Scientist: The target is the DUF3347 domain-containing protein from Elizabethkingia, possibly just one domain of it.

Target sequence: MLQSTVDNVQTKKQTQTPFSVKEIISSYLSIKNALTKDDGEASAEAAKRLFETLENTNKDTLDQEKKSIFIDIYESMRENADHISTNAGNVEHQREHFALLSRDINDLTDSFGTADLKLYLDFCPMYNKQKGAVWISEKKEIINPYYGPKMSDCGSVKKEL

Starting nanobody, numbered sequentially along the chain: QVQLVESGGGSVQAGGSLRLSCAASGYTSRSYVMGWFRQAPGKEREGVAALITVIGEAYYADSVKGRFTVSLDNAKNTVYLQMNSLKPEDTALYYCAAGESPFPIWEDKDDYDYWGQGTQVTVSA

Colleague: All the structures and binding effects we discuss are predictions, and none has been measured.

Scientist: What does Phe103Leu, in the nanobody's CDR3, do?

Colleague: It is expected to give a weaker binder than the starting design, which remains the incumbent, our best so far. Phe103 lies against the target's Ala99, Leu100, Arg103 and Lys131, whereas the leucine variant cannot be placed reliably. Leucine is hydrophobic too, but probably covers that patch less well than a broad ring.

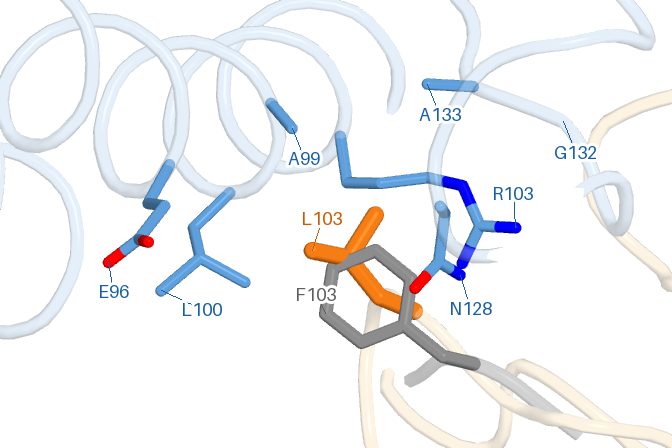
Phe103Leu near the target's Ala99, Leu100 and Arg103, with the old side chain gray, the new one orange and target residues blue. Only one of the repeated predictions is pictured each time, with dashes for its possible hydrogen bonds; the text follows the consensus of the predictions, so the two can differ.

Scientist: How about Tyr32Asn in CDR1, with Ser101Met, Phe103Ile and Ile105Val in CDR3?

Colleague: That combination is also expected to be a weaker binder. Originally Tyr32 rests on the target's Arg103, Ser101 grazes it, and Ile105 meets the target's Lys131. The variant's position is uncertain. Removing the aromatic rings at 32 and 103 could cost contact surface, but no substitution can be singled out.

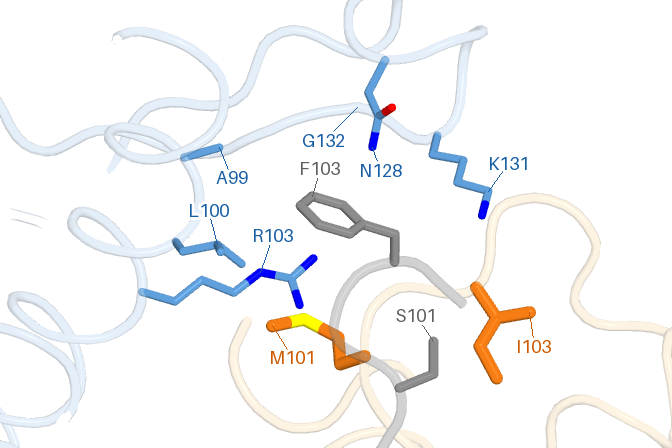
Phe103Ile and Ser101Met overlaid on the earlier pose, near the target's Leu100, Arg103 and Lys131.

Scientist: And Ile105Leu alone?

Colleague: The prediction is a stronger binder, so Leu105 enters the incumbent. Like isoleucine, it sits against the target's Lys131, while the nanobody's Ile55 gains contact with the target's Lys158. Moving the side chain's branch may let the loops settle a little differently.

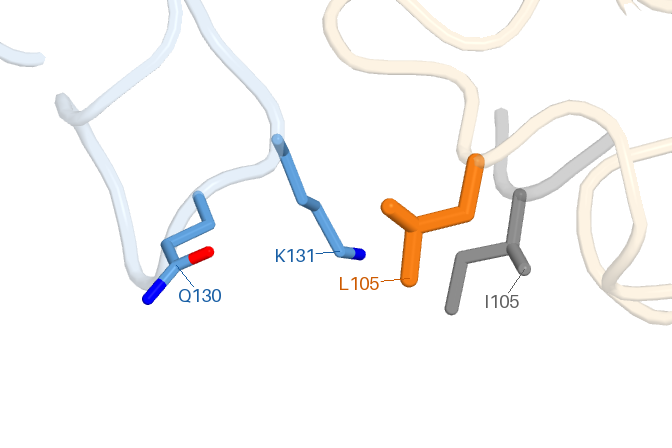
Ile105Leu beside the target's Gln130 and Lys131.

Scientist: What happens with Glu57Phe in CDR2, plus Pro102Thr, Pro104Tyr and Leu105Ile?

Colleague: A much weaker binder is expected. In the incumbent, Glu57 forms a salt bridge with the target's Lys158, Pro102 touches its Leu100, and Pro104 makes no lasting contact. The variant has no dependable placement. It removes that charge pair, reverses the Leu105 change and replaces prolines that may stiffen CDR3, any of which could matter.

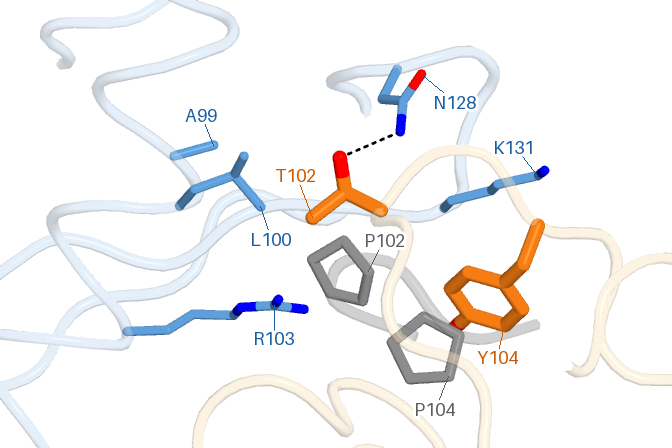
Pro102Thr and Pro104Tyr near the target's Leu100, Arg103 and Lys131.

Scientist: What about Val54Ala, in CDR2?

Colleague: On its own, it is expected to make a much weaker binder. Val54 nestles against Val134 on a target strand, and with alanine the complex is no longer predicted with confidence. In this incumbent, the shorter side chain may leave a hydrophobic contact unfilled.

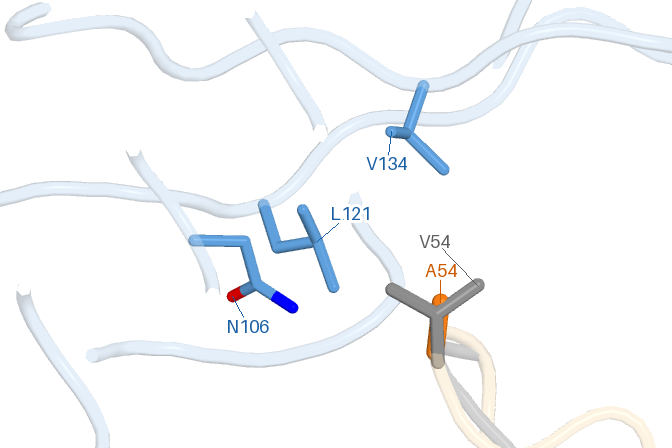
Val54Ala near the target's Asn106, Leu121 and Val134.

Scientist: How does Pro102Ile fare?

Colleague: Here too we expect a much weaker binder. Pro102 lies on the target's helical Leu100, but the isoleucine variant finds no convincing pose. Isoleucine could offer a similar nonpolar contact, so this version of CDR3 may rely on proline's restraint of the backbone.

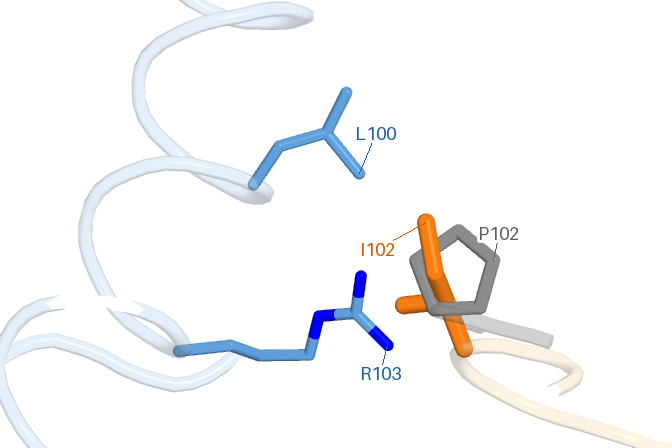
Pro102Ile beside the target's Leu100 and Arg103.

Scientist: Suppose we combine Ser29Phe, Ile55Val, Gly99Val and Glu107Asp, spread over the three CDRs.

Colleague: That design is expected to be a weaker binder. Of the original residues, only Ile55 touches the target consistently, at Phe123 and Lys158. The variant's pose is unresolved, so the cause could be trimming that side chain or reshaping the loops elsewhere.

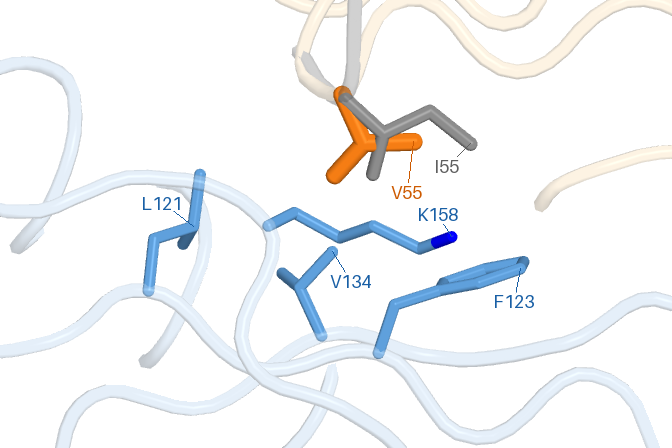
Ile55Val near the target's Leu121, Phe123, Val134 and Lys158.

Scientist: What comes of Tyr27Asp, in CDR1?

Colleague: It yields what is expected to be a much weaker binder. Tyr27 only brushes the target's Asp72 in this incumbent, and the variant has no trustworthy pose. Losing the ring and bringing a negative charge toward Asp72 may both contribute.

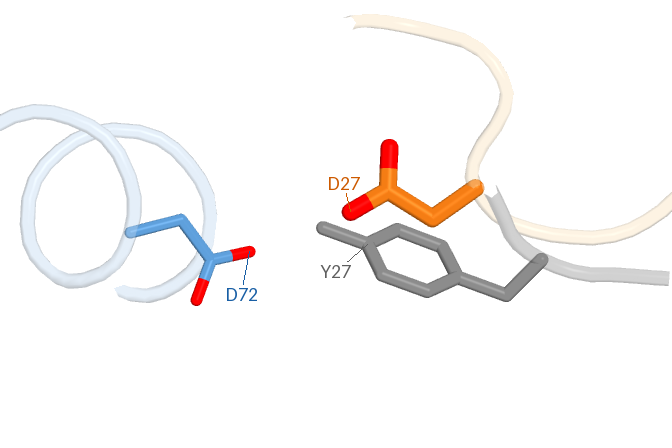
Tyr27Asp beside the target's Asp72.

Scientist: And Val54Lys?

Colleague: The expectation is again a much weaker binder, with the docking uncertain. A long, charged side chain replaces the valine that meets the target's Val134. Together with the alanine result, this suggests that valine's size and shape suit the present arrangement.

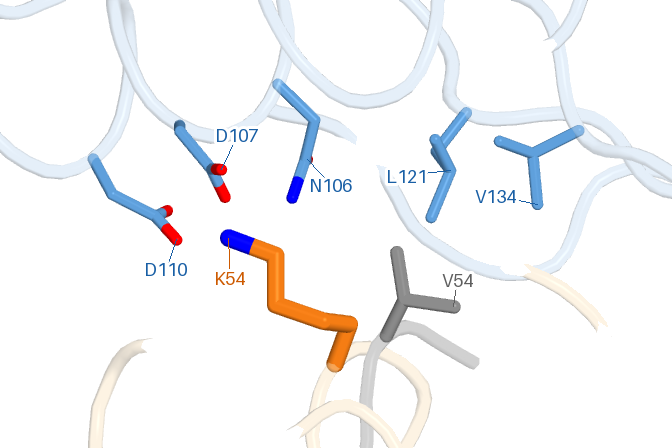
Val54Lys overlaid on the earlier pose, near the target's Asn106, Asp110, Leu121 and Val134.

Scientist: What if Val54Pro, Glu57Trp, Pro102Arg and Phe103Trp come together?

Colleague: They are expected to produce a much weaker binder. All of these positions touch the target in the incumbent, where Phe103 reaches Ala99, Leu100, Lys131 and Ala133. No reliable pose emerges for the variant. Removing the salt bridge to the target's Lys158, adding bulk and placing arginine near the target's Arg103 are all plausible causes.

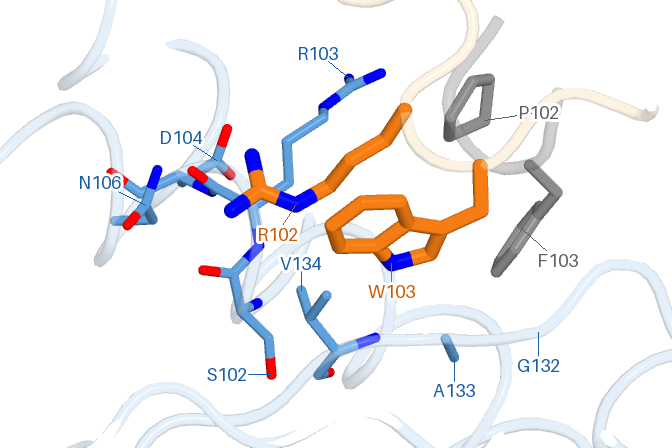
Phe103Trp and Pro102Arg overlaid on the earlier pose, near the target's Arg103, Asn106 and Ala133.

Scientist: Does Leu105Phe make a difference?

Colleague: It is expected to be about as strong a binder, and the incumbent keeps leucine. The ring leans on the target's Lys131 just as leucine does. The nanobody's Val54 gains contact with the target's Asn106, and its Asp111 forms a salt bridge with Lys131, yet these additions bring no clear predicted benefit.

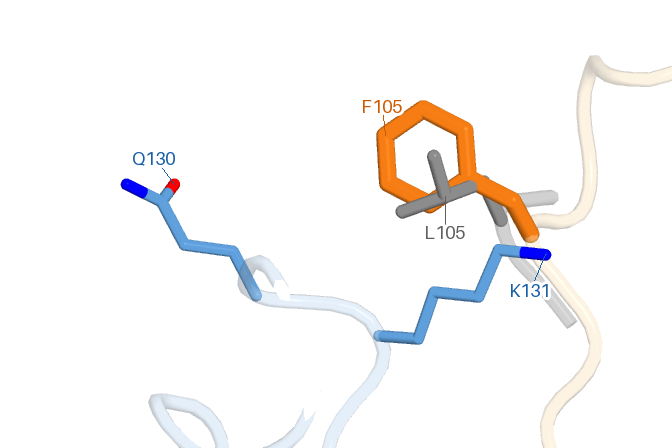
Leu105Phe beside the target's Gln130 and Lys131.

Scientist: What about Ser29Asp, in CDR1?

Colleague: This step is expected to give a much weaker binder. Ser29 has no persistent target contact and the variant cannot be placed confidently, so contacts do not explain it. The neighboring Arg30 starts out paired with the target's Asp104 and Asp107, and an added negative charge may be unwelcome near that acidic patch.

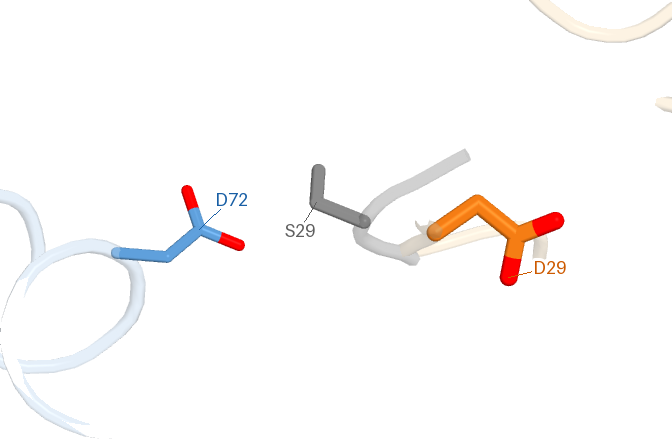
Ser29Asp overlaid on the earlier pose, near the target's Asp72.

Scientist: How do Val54Ala, Ile55Val, Pro104Ala and Leu105Asp do as a group?

Colleague: The result is expected to be a much stronger binder, and all four pass into the new incumbent. Ala54 gives up the target's Val134 and only skims Asn106, Leu121 and Lys159. Val55 keeps the target's Phe123 and Lys158 and adds Leu121 and Val134. Ala104 grazes the target's Lys131, and Asp105 lies against it.

Elsewhere, the nanobody's Ile52 and Glu57 gain contact with Phe123, and its Tyr59 hydrogen-bonds to the backbone of Lys131. Its Tyr32 loses a hydrogen bond to the target's Asp107, and its Phe103 stops resting on Lys131 and Ala133.

Scientist: How does that square with Val54Ala alone?

Colleague: Its effect evidently depends on its company. Smaller side chains at 54 and 55 may let CDR2 sit closer to the target's strands, perhaps helped by the CDR3 changes. No variant isolates the cause, so the credit belongs to the group.

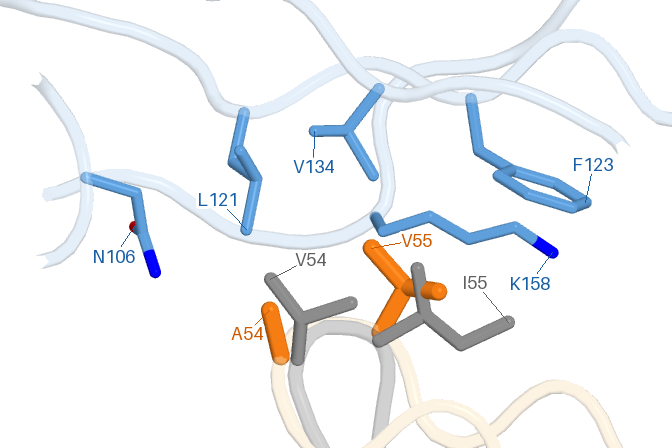
Ile55Val and Val54Ala near the target's Leu121, Phe123, Val134 and Lys158.

Scientist: What does Ser31Ile do in CDR1?

Colleague: A stronger binder is expected, and Ile31 joins the incumbent. Neither serine nor isoleucine touches the target consistently, so the effect seems indirect. The nanobody's Tyr27 now rests on the target's Asp72 and its Arg30 on the target's Arg103, while Val55 loses the target's Val134. Isoleucine may favor a CDR1 shape that presents its neighbors better.

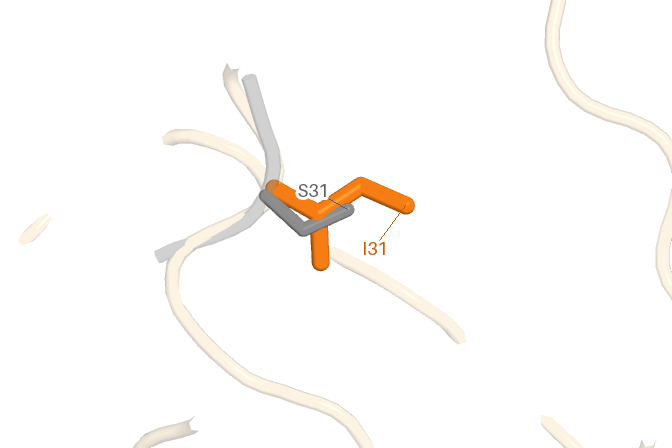
Ser31Ile, with no target residue close enough to be drawn.

Scientist: And Tyr27Arg, Arg30Lys, Tyr59Ser and Asp105Ser together?

Colleague: That variant is expected to be a much weaker binder. Arg30 lies along the target's Ile73, Arg103 and Asp107, forming salt bridges with Asp104 and Asp107, whereas Lys30 makes only glancing contacts. Ser59 loses tyrosine's hydrogen bond to the target's Lys131 backbone, and the nanobody's Pro102 loses the target's Arg103.

There are gains: Arg27 trades tyrosine's hydrogen bond for salt bridges with the target's Asp72 and Asp107, Ser105 hydrogen-bonds to Lys131, and Ser29 to Asp107. They apparently fail to compensate. Arginine's broad charged tip may suit position 30 better than lysine's, though this step does not isolate that.

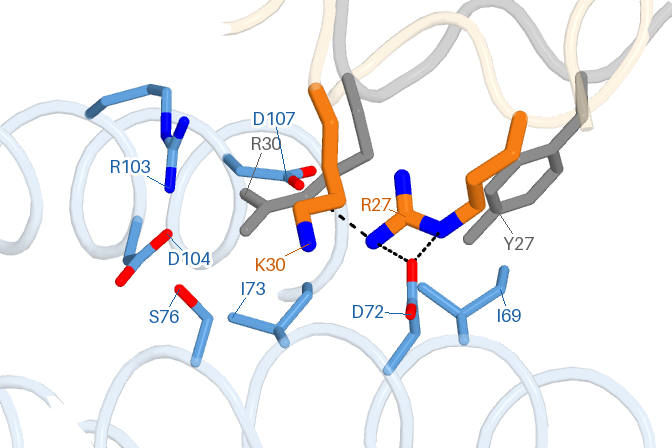
Arg30Lys and Tyr27Arg near the target's Asp72, Arg103, Asp104 and Asp107.

Scientist: How does Pro102Ile behave in the current incumbent?

Colleague: This time it is expected to be a comparable binder, and proline stays. Isoleucine keeps proline's contacts with the target's Leu100 and Arg103, adding Ala99 and a backbone hydrogen bond with Asn128. The nanobody's Arg30 gains a backbone hydrogen bond with Arg103, and its Phe103 exchanges the target's Glu96 for Asn128. The substitutions adopted since the earlier attempt may have made the interface less dependent on proline.

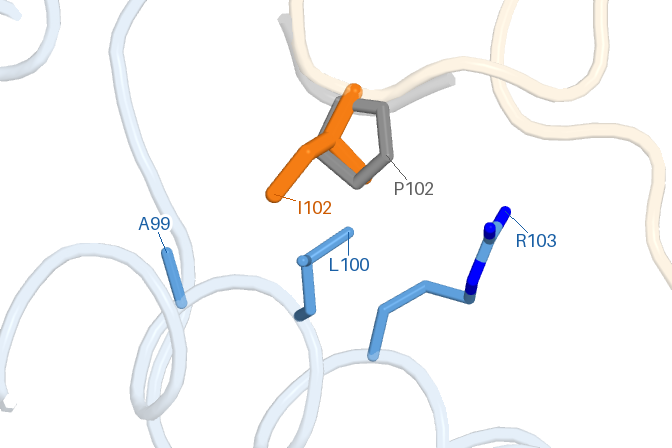
Pro102Ile near the target's Ala99, Leu100 and Arg103.

Scientist: What about Tyr27Trp?

Colleague: We expect a much weaker binder. Tyr27 both rests on and hydrogen-bonds to the target's Asp72, while tryptophan holds no stable contact. The nanobody's Ser29 gains the target's Asp107, but its Arg30 loses the target's Arg103. Being aromatic seems insufficient here, and tyrosine's shape and hydroxyl probably both matter.

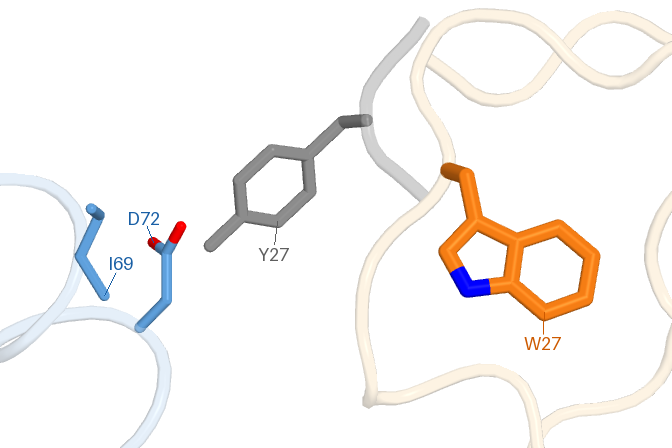
Tyr27Trp near the target's Ile69 and Asp72.

Scientist: Which design comes out best overall?

Colleague: The one carrying Ser31Ile, Val54Ala, Ile55Val, Pro104Ala and Ile105Asp relative to the start. It is expected to be a much stronger binder than the starting nanobody, and its interface is predicted with confidence.

Final sequence: QVQLVESGGGSVQAGGSLRLSCAASGYTSRIYVMGWFRQAPGKEREGVAALITAVGEAYYADSVKGRFTVSLDNAKNTVYLQMNSLKPEDTALYYCAAGESPFADWEDKDDYDYWGQGTQVTVSA

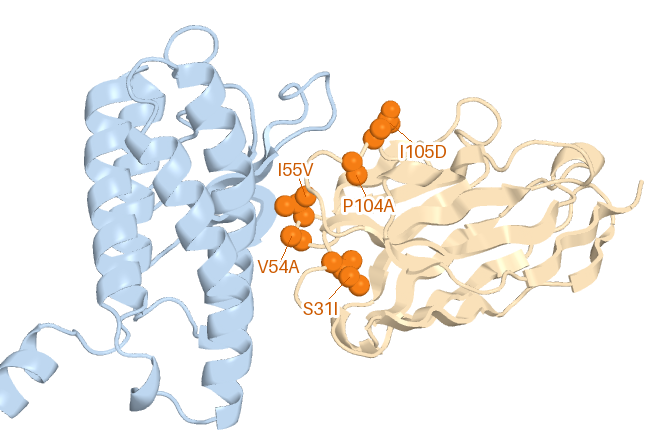
The whole final complex, with the target pale blue, the binder pale orange and side chains that differ from the start as orange spheres.

Scientist: So what does this target want from a binder?

Colleague: On the target's helices, the predictions favor tyrosine at nanobody position 27 to hydrogen-bond with Asp72, arginine at 30 to pair with Asp104 and Asp107, and Tyr32 against Arg103. Isoleucine at 31 seems to help indirectly. In CDR3, they favor phenylalanine at 103 over the target's Glu96, Ala99 and Leu100, and proline at 102 against Leu100 and Arg103, with isoleucine tolerated only in the later background.

On the strands, they favor compact nonpolar side chains at 52 and 55 around the target's Phe123, and glutamate at 57 opposite Lys158. The nanobody's Tyr59 and Phe103 supply backbone hydrogen bonds with the target's Lys131, beside which position 105 accepts varied side chains.

They argue against aspartate at 27 or 29, tryptophan at 27, leucine at 103 and lysine at 54. Alanine at 54 is favored only as it arrives here, together with Val55, Ala104 and Asp105.